Mutating a minibinder against a cold shock protein

The target is a CspA-family cold shock protein from Actinomycetes.

Target sequence: MSAQQGIVREWHEELGWGVIDAPTVPGGCWAHFSALEMPGYRVLSAGQRVTFVAEAGEQDGFAYRAVSVRPN

Starting binder: SKEEIERLKNAMIKAFEFINPELGKIAKELLERFGVESMEELKKAVRAAKKADEVYVKTGSVEKFREVVERELGLQ

Structure prediction before any mutation:
């Protein structure tokens, strides 16, 4: 699956997960902190632009799950 | 809610299984021993897992991942 651009809808820092929006993932893409590929503390912020790979798969009520996420 | 806590606990276990099956096994075992029944316990488990993940990324060591989770959750 190819990397694509997305915008972080929400990030629940204390719980370690969030949602990424992009046209290719209707309803949003669920993302866990362990999928973040970044130096330092692994956290995202709402409105942040990211490059991510999604796969189809139900996770916590979302139809898509992030395989990898990196900040732009 | 208890249902949300259980879902988020299981989501963390699955995320680590995706990285390395042994990490998922360790996360499942240690979270069951710790007993995640409240949001505060879930937050503590997330903090422990973040520290362990950092060590795993730096070292590639499943055993060091386990040791960090055990230490942070007081399961030694």
């Amino acid at each position: 699956m190819s990397a694509q651009q997305g915008i972080v809808r929400e990030w629940h820092e204390e719980l370690g997960w969030g949602v990424i929006d992009a046209p290719t993932v209707p309803g949003g893409c669920w993302a866990h902190f362990s999928a973040l590929e970044m130096p330092g503390y692994r956290v995202l912020s709402a409105g942040q632009r990211v490059t991510f790979v999604a796969e189809a798969g139900e996770q916590d009520g979302f139809a898509y799950r992030a395989v990898s996420v990196r900040p732009n | 809610s208890k249902e949300e806590i259980e879902r988020l606990k299981n989501a963390m276990i699955k995320a680590f299984e995706f990285i390395n099956p042994e990490l998922g096994k360790i996360a499942k075992e240690l979270l069951e021993r710790f007993g995640v029944e409240s949001m505060e316990e879930l937050k503590k488990a997330v903090r422990a897992a973040k520290k362990a993940d950092e060590v795993y990324v730096k070292t590639g060591s499943v055993e060091k991942f386990r040791e960090v989770v055990e230490r942070e959750l007081g399961l030694q």

All structures and binding effects described here are computed, not measured.

1. The starting binder is the first reference, meaning the best design so far. Its A11 rests against the target's W30, so what does A11->K do? The mutation is predicted to weaken binding. The mutant has no reliable pose, but a long, charged lysine plausibly fits poorly where a methyl group meets an aromatic ring.

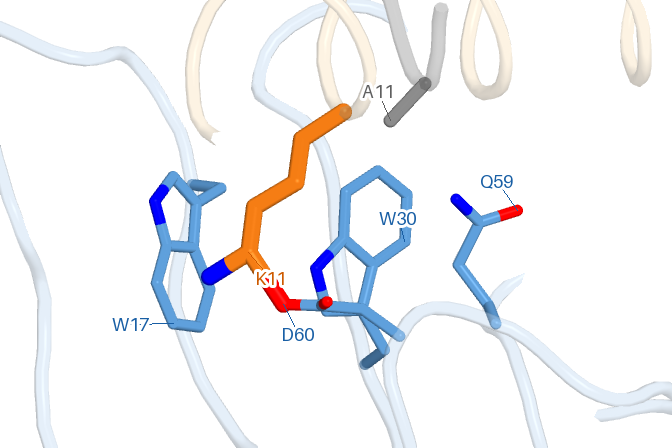
A11->K near target W17, W30, Q59 and D60, with the old side chain gray, the new one orange and target residues blue. Dashes in these pictures mark polar contacts in a single prediction; the text goes by what most predictions agree on, which may be fewer bonds.

2. Binder R7 forms a salt bridge with target D60. How does R7->K, which keeps the charge, fare? The modelled interaction gets weaker, and the binder's placement becomes uncertain. Arginine's reach and its broad, hydrogen-bonding tip may matter alongside its charge.

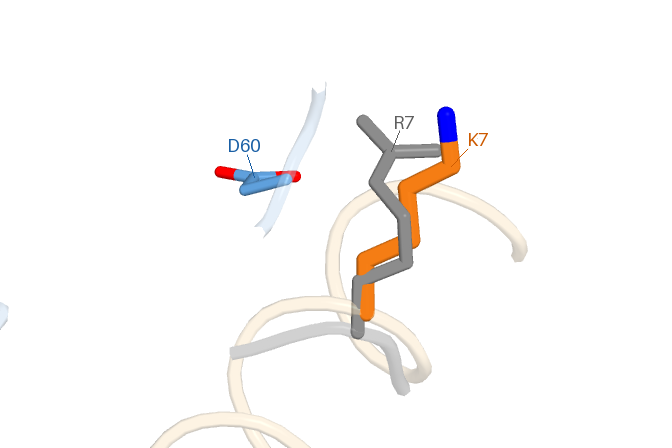
R7->K beside target D60.

3. What happens with V46->N, where the binder's valine lies against target L15? Predicted binding weakens. No dependable structure emerges, though a polar amide is probably a poor partner for leucine.

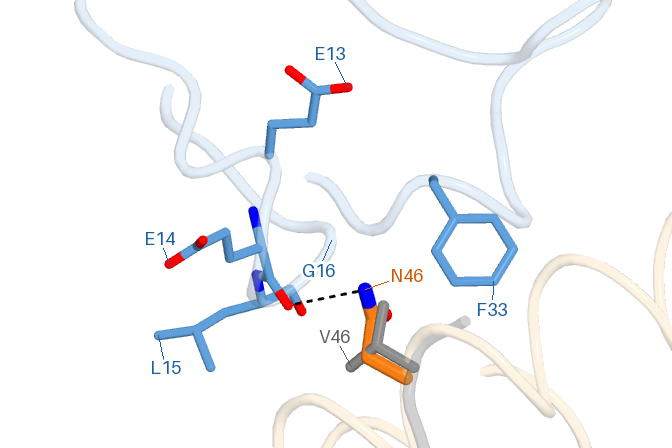
V46->N near target E14, L15 and F33.

4. And what of V46->I, at the same contact with target L15? This mutant is also predicted to weaken binding and cannot be placed reliably. Isoleucine is hydrophobic and just one carbon larger, which suggests that size or shape matters here too.

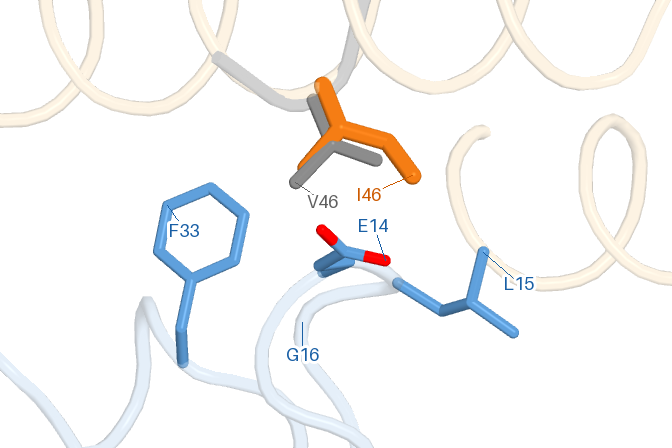
V46->I near target E14, L15 and F33.

5. What do F18->N, I19->R and K50->R do together? Binder F18 touches target V67, and I19 touches target S34. Binder K50 meets the target's F33, hydrogen-bonds to its Y41, and holds its E13 by a salt bridge and a backbone hydrogen bond. The modelled interaction gets much stronger, and this mutant becomes the reference. N18 now lies against target R65, while R19 keeps the S34 contact. R50 leans on target F33 and Y41, hydrogen-bonding to Y41 and the backbone of R42. These polar side chains may suit a surface rich in hydrogen-bond partners, but no single mutation can take the credit.

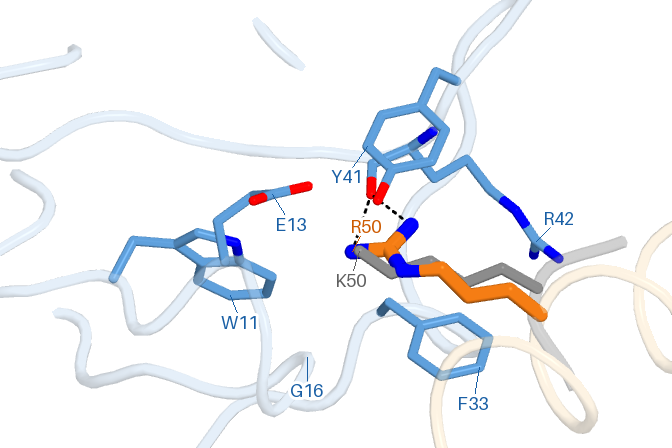
K50->R among target E13, F33, Y41 and R42.

6. Binder L8 sits against target W17. What follows from L8->Q? It is predicted to strengthen binding and joins the reference. Glutamine touches target L15 and W17 and hydrogen-bonds to the latter, so it probably helps by adding a polar bond without giving up the packing.

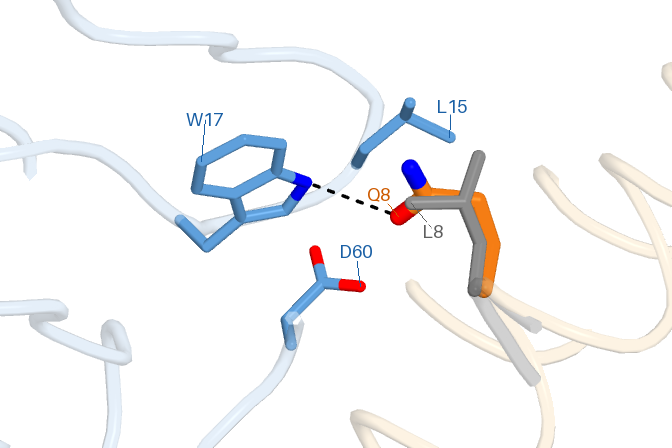
L8->Q near target L15, W17 and D60.

7. Binder K14 makes a salt bridge and a backbone hydrogen bond with target E58 and touches Q59, but lies near the target's like-charged R65. What does K14->H do? Predicted binding weakens sharply. Histidine contacts and hydrogen-bonds to R65, but the E58 links vanish, as do binder A11's contacts with target Q59 and D60. Lysine's hold on E58 seems to outweigh any repulsion.

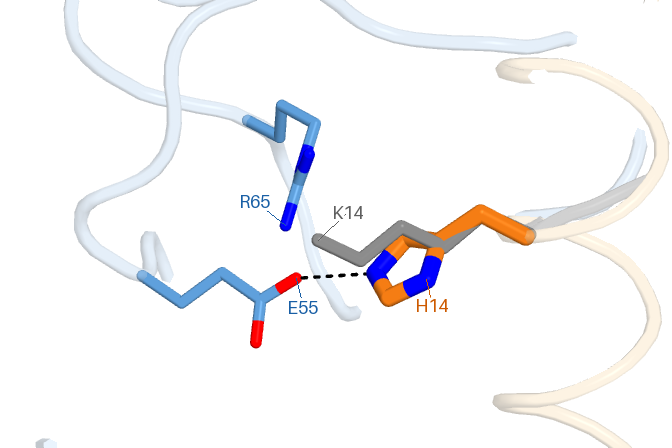
K14->H near target E55 and R65, with the old binder laid onto the new pose.

8. How do R50->L, D53->W and E54->T fare together? Binder R50 engages target F33, Y41 and R42; binder D53 forms a salt bridge with that R42, and E54 grazes it. The modelled interaction stays about the same, so the reference stands. L50 still touches F33 and Y41 but makes no hydrogen bonds, W53 covers target F33, S34 and R42, and T54 hydrogen-bonds to R42. Gains and losses may cancel.

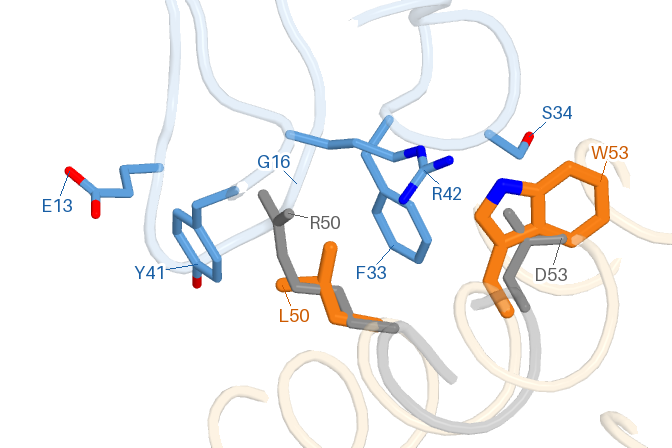
R50->L and D53->W near target F33, S34, Y41 and R42.

9. Binder L42 presses against target L15. What is the effect of L42->A? The mutation is predicted to weaken binding greatly. Alanine hardly reaches L15, and the binder's first helix loses hydrogen bonds to target E58 and Q59. Leucine's bulk likely helps seat the whole binder.

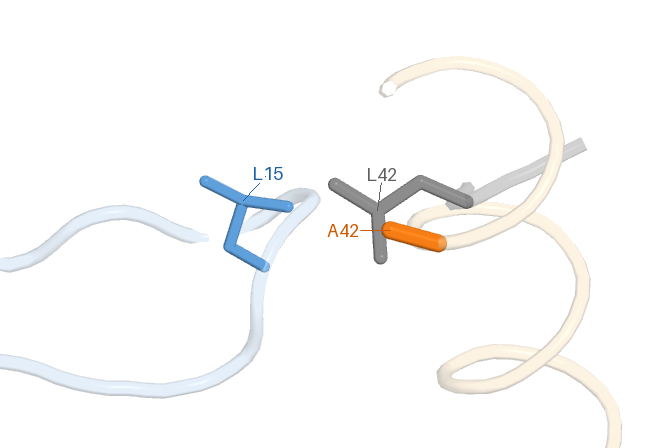
L42->A beside target L15.

10. What about N18->L, where the binder's asparagine hydrogen-bonds to target Q59 and touches R65? The modelled interaction gets much weaker. Leucine keeps the R65 contact, but its similarly sized side chain cannot hydrogen-bond, which points to the amide as the useful feature.

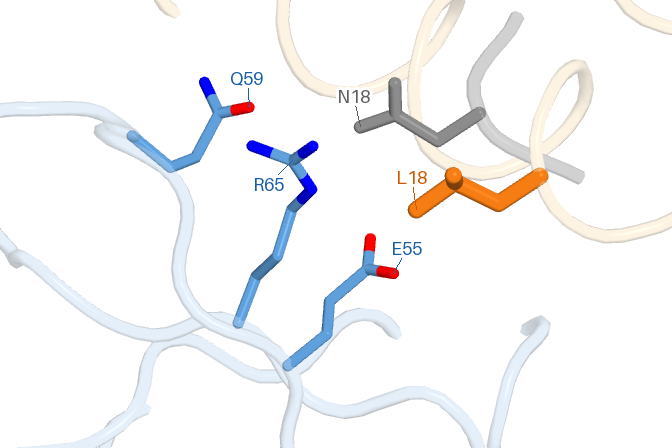
N18->L near target E55, Q59 and R65.

11. What comes of R7->K, A49->T and R50->I? Binder R7 pairs with target D60, A49 skims target F33, and R50 hydrogen-bonds to target Y41 and R42. Binding is predicted to weaken markedly. K7 scarcely reaches D60, T49 remains marginal, and I50 touches F33 and Y41 without hydrogen bonds. The lost polar links are likely causes, though their shares cannot be separated.

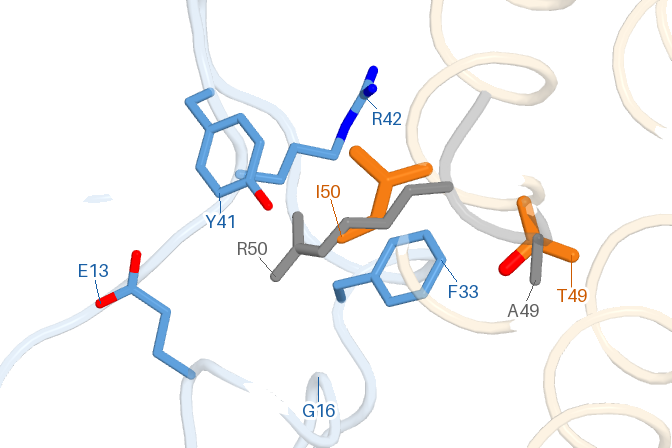
R50->I and A49->T near target F33, Y41 and R42.

12. Binder A15 lies against target W30 and H32. How does A15->M change things? The modelled interaction becomes far weaker. Methionine touches the same rings, but binder Q8 loses target L15, and binder A11 loses target Q59 and D60. The larger side chain may nudge the helix out of place.

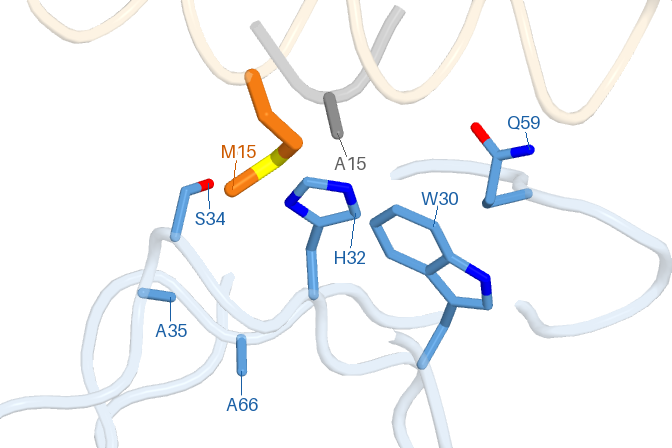
A15->M near target W30, H32 and Q59.

13. What do M12->L, N18->F and R50->M do? Binder M12 brushes target H32, N18 hydrogen-bonds to target Q59, and R50 to target Y41 and R42. Together they are predicted to weaken binding greatly. L12 stays peripheral, F18 meets target E55, R65 and V67, and M50 retains only target F33. Nonpolar contact apparently fails to replace the hydrogen bonds.

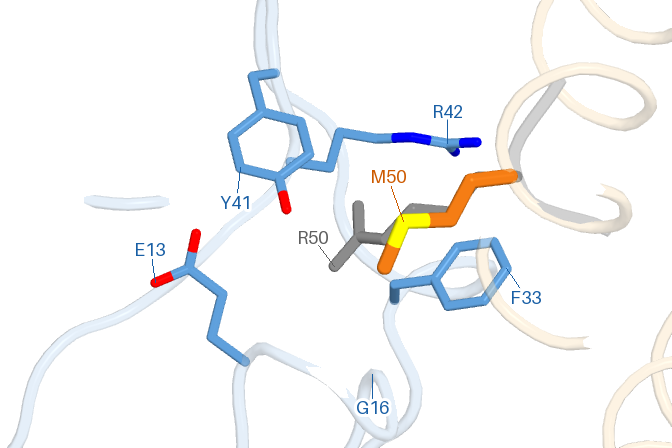
R50->M near target F33, Y41 and R42.

14. Binder K43 forms a salt bridge with target E14, V46 touches target L15, and A49 just reaches target F33. What happens with K43->Y, V46->M and A49->L? Predicted binding gets much weaker. Y43 and M46 both contact E14 and L15, while L49 adds little. Losing the salt bridge may contribute, as may crowding at position 46.

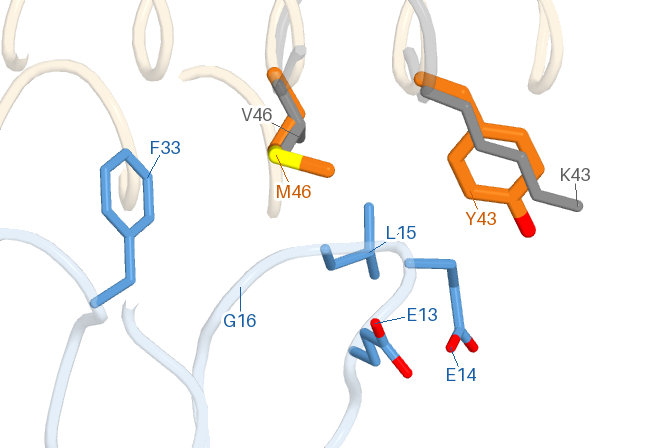
V46->M and K43->Y near target E14, L15 and F33.

15. How does the mutant with A11->G, A49->K and R50->M fare? Binder A11 touches target D60 and hydrogen-bonds through its backbone to target Q59; A49 grazes target F33, and R50 engages target F33, Y41 and R42. The modelled interaction weakens greatly, leaving no trustworthy pose to inspect. Glycine may loosen the helix, and methionine cannot supply arginine's hydrogen bonds.

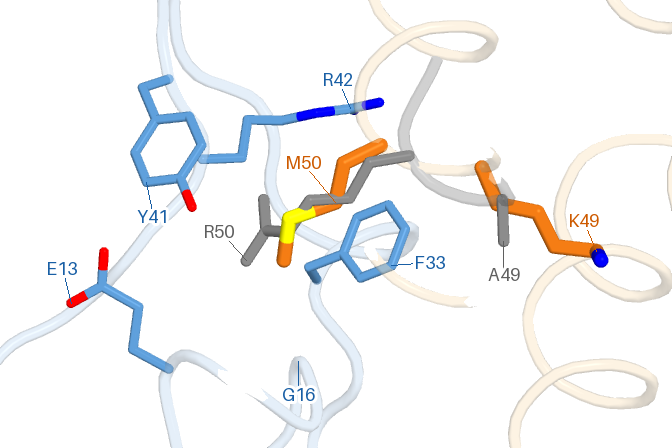
R50->M and A49->K near target F33, Y41 and R42.

16. What does D53->W do alone, replacing the binder aspartate that pairs with target R42? It is predicted to strengthen binding greatly and enters the reference. Tryptophan spreads across target F33, S34 and R42, while binder R19 gains contact with target A35 and hydrogen bonds to the backbone of A66 and V67. The broad ring probably buries more surface than aspartate. In mutant 8, then, R50->L, E54->T or both likely masked this benefit.

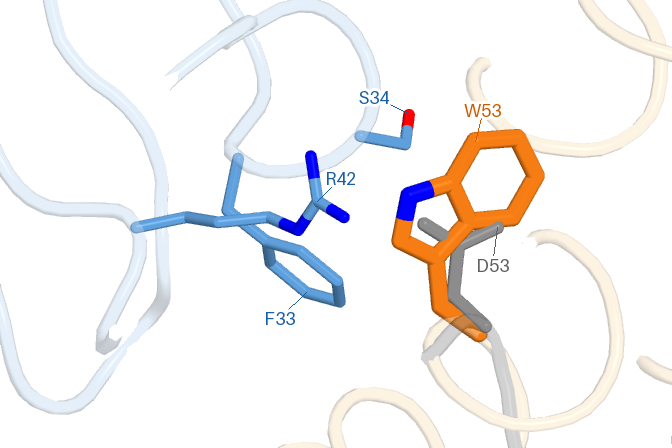
D53->W beside target F33, S34 and R42.

17. Binder R50 now touches target F33 and Y41 and hydrogen-bonds to Y41 and the backbone of E13 and R42. What follows from R50->K? Predicted binding is essentially unchanged, and the reference keeps arginine. Lysine preserves the F33 contact and the bonds to E13 and Y41, so either long, positive side chain seems to serve.

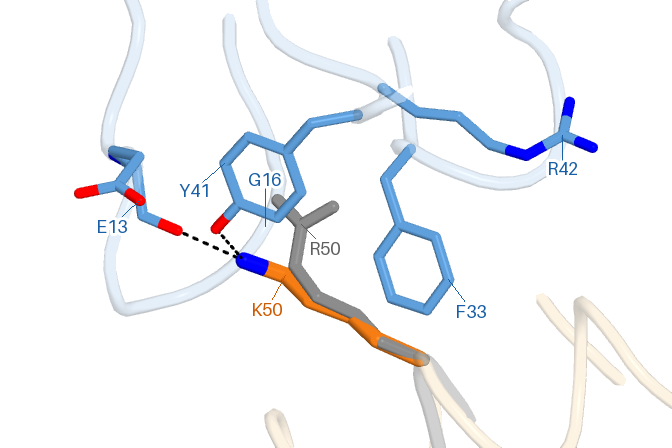
R50->K among target E13, F33, Y41 and R42.

18. What results from R7->F, R19->L and E54->W? Binder R7 and E54 form salt bridges with target D60 and R42 respectively, and R19 bonds to the target backbone at A66 and V67. The modelled interaction gets far weaker. The pose is too uncertain to explain why, but none of the new side chains can reproduce those links.

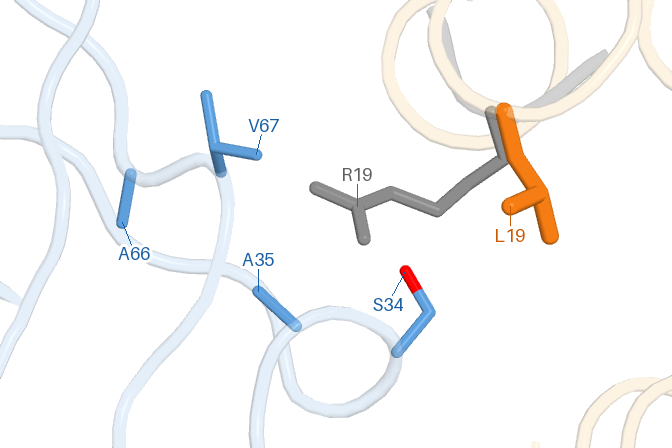
R19->L near target S34, A35, A66 and V67, with the mutant laid onto the earlier design's pose.

The best design overall is mutant 16, which carries L8->Q, F18->N, I19->R, K50->R and D53->W. Its interface is confidently modelled, and it is predicted to bind much more strongly than the start.

Final binder: SKEEIERQKNAMIKAFENRNPELGKIAKELLERFGVESMEELKKAVRAARKAWEVYVKTGSVEKFREVVERELGLQ

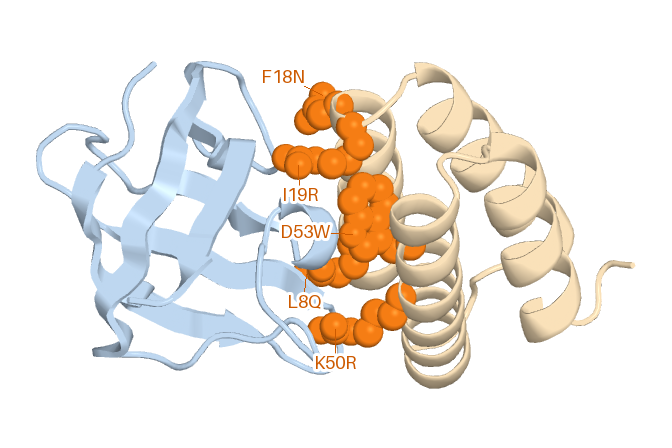
The final complex, with the target pale blue, the binder pale orange and side chains that differ from the start as orange spheres.

Against this target, the predictions favor two helices that combine closely fitted packing with specific polar links. On the binder's first helix, they favor R7 and K14 opposite target D60 and E58, the amides Q8 and N18 bonding to target W17 and Q59, and R19 reaching the target backbone. Small alanines suit positions 11 and 15.

On the third helix, they favor L42 and V46 against target L15, K43 opposite target E14, and a broad tryptophan at 53 over target F33, S34 and R42. Position 50 suits arginine or lysine, which can both touch target F33 and hydrogen-bond to Y41. The predictions argue against enlarging binder positions 11, 15 or 46, making 46 polar, shrinking 42, or trading hydrogen-bonding side chains for purely hydrophobic ones.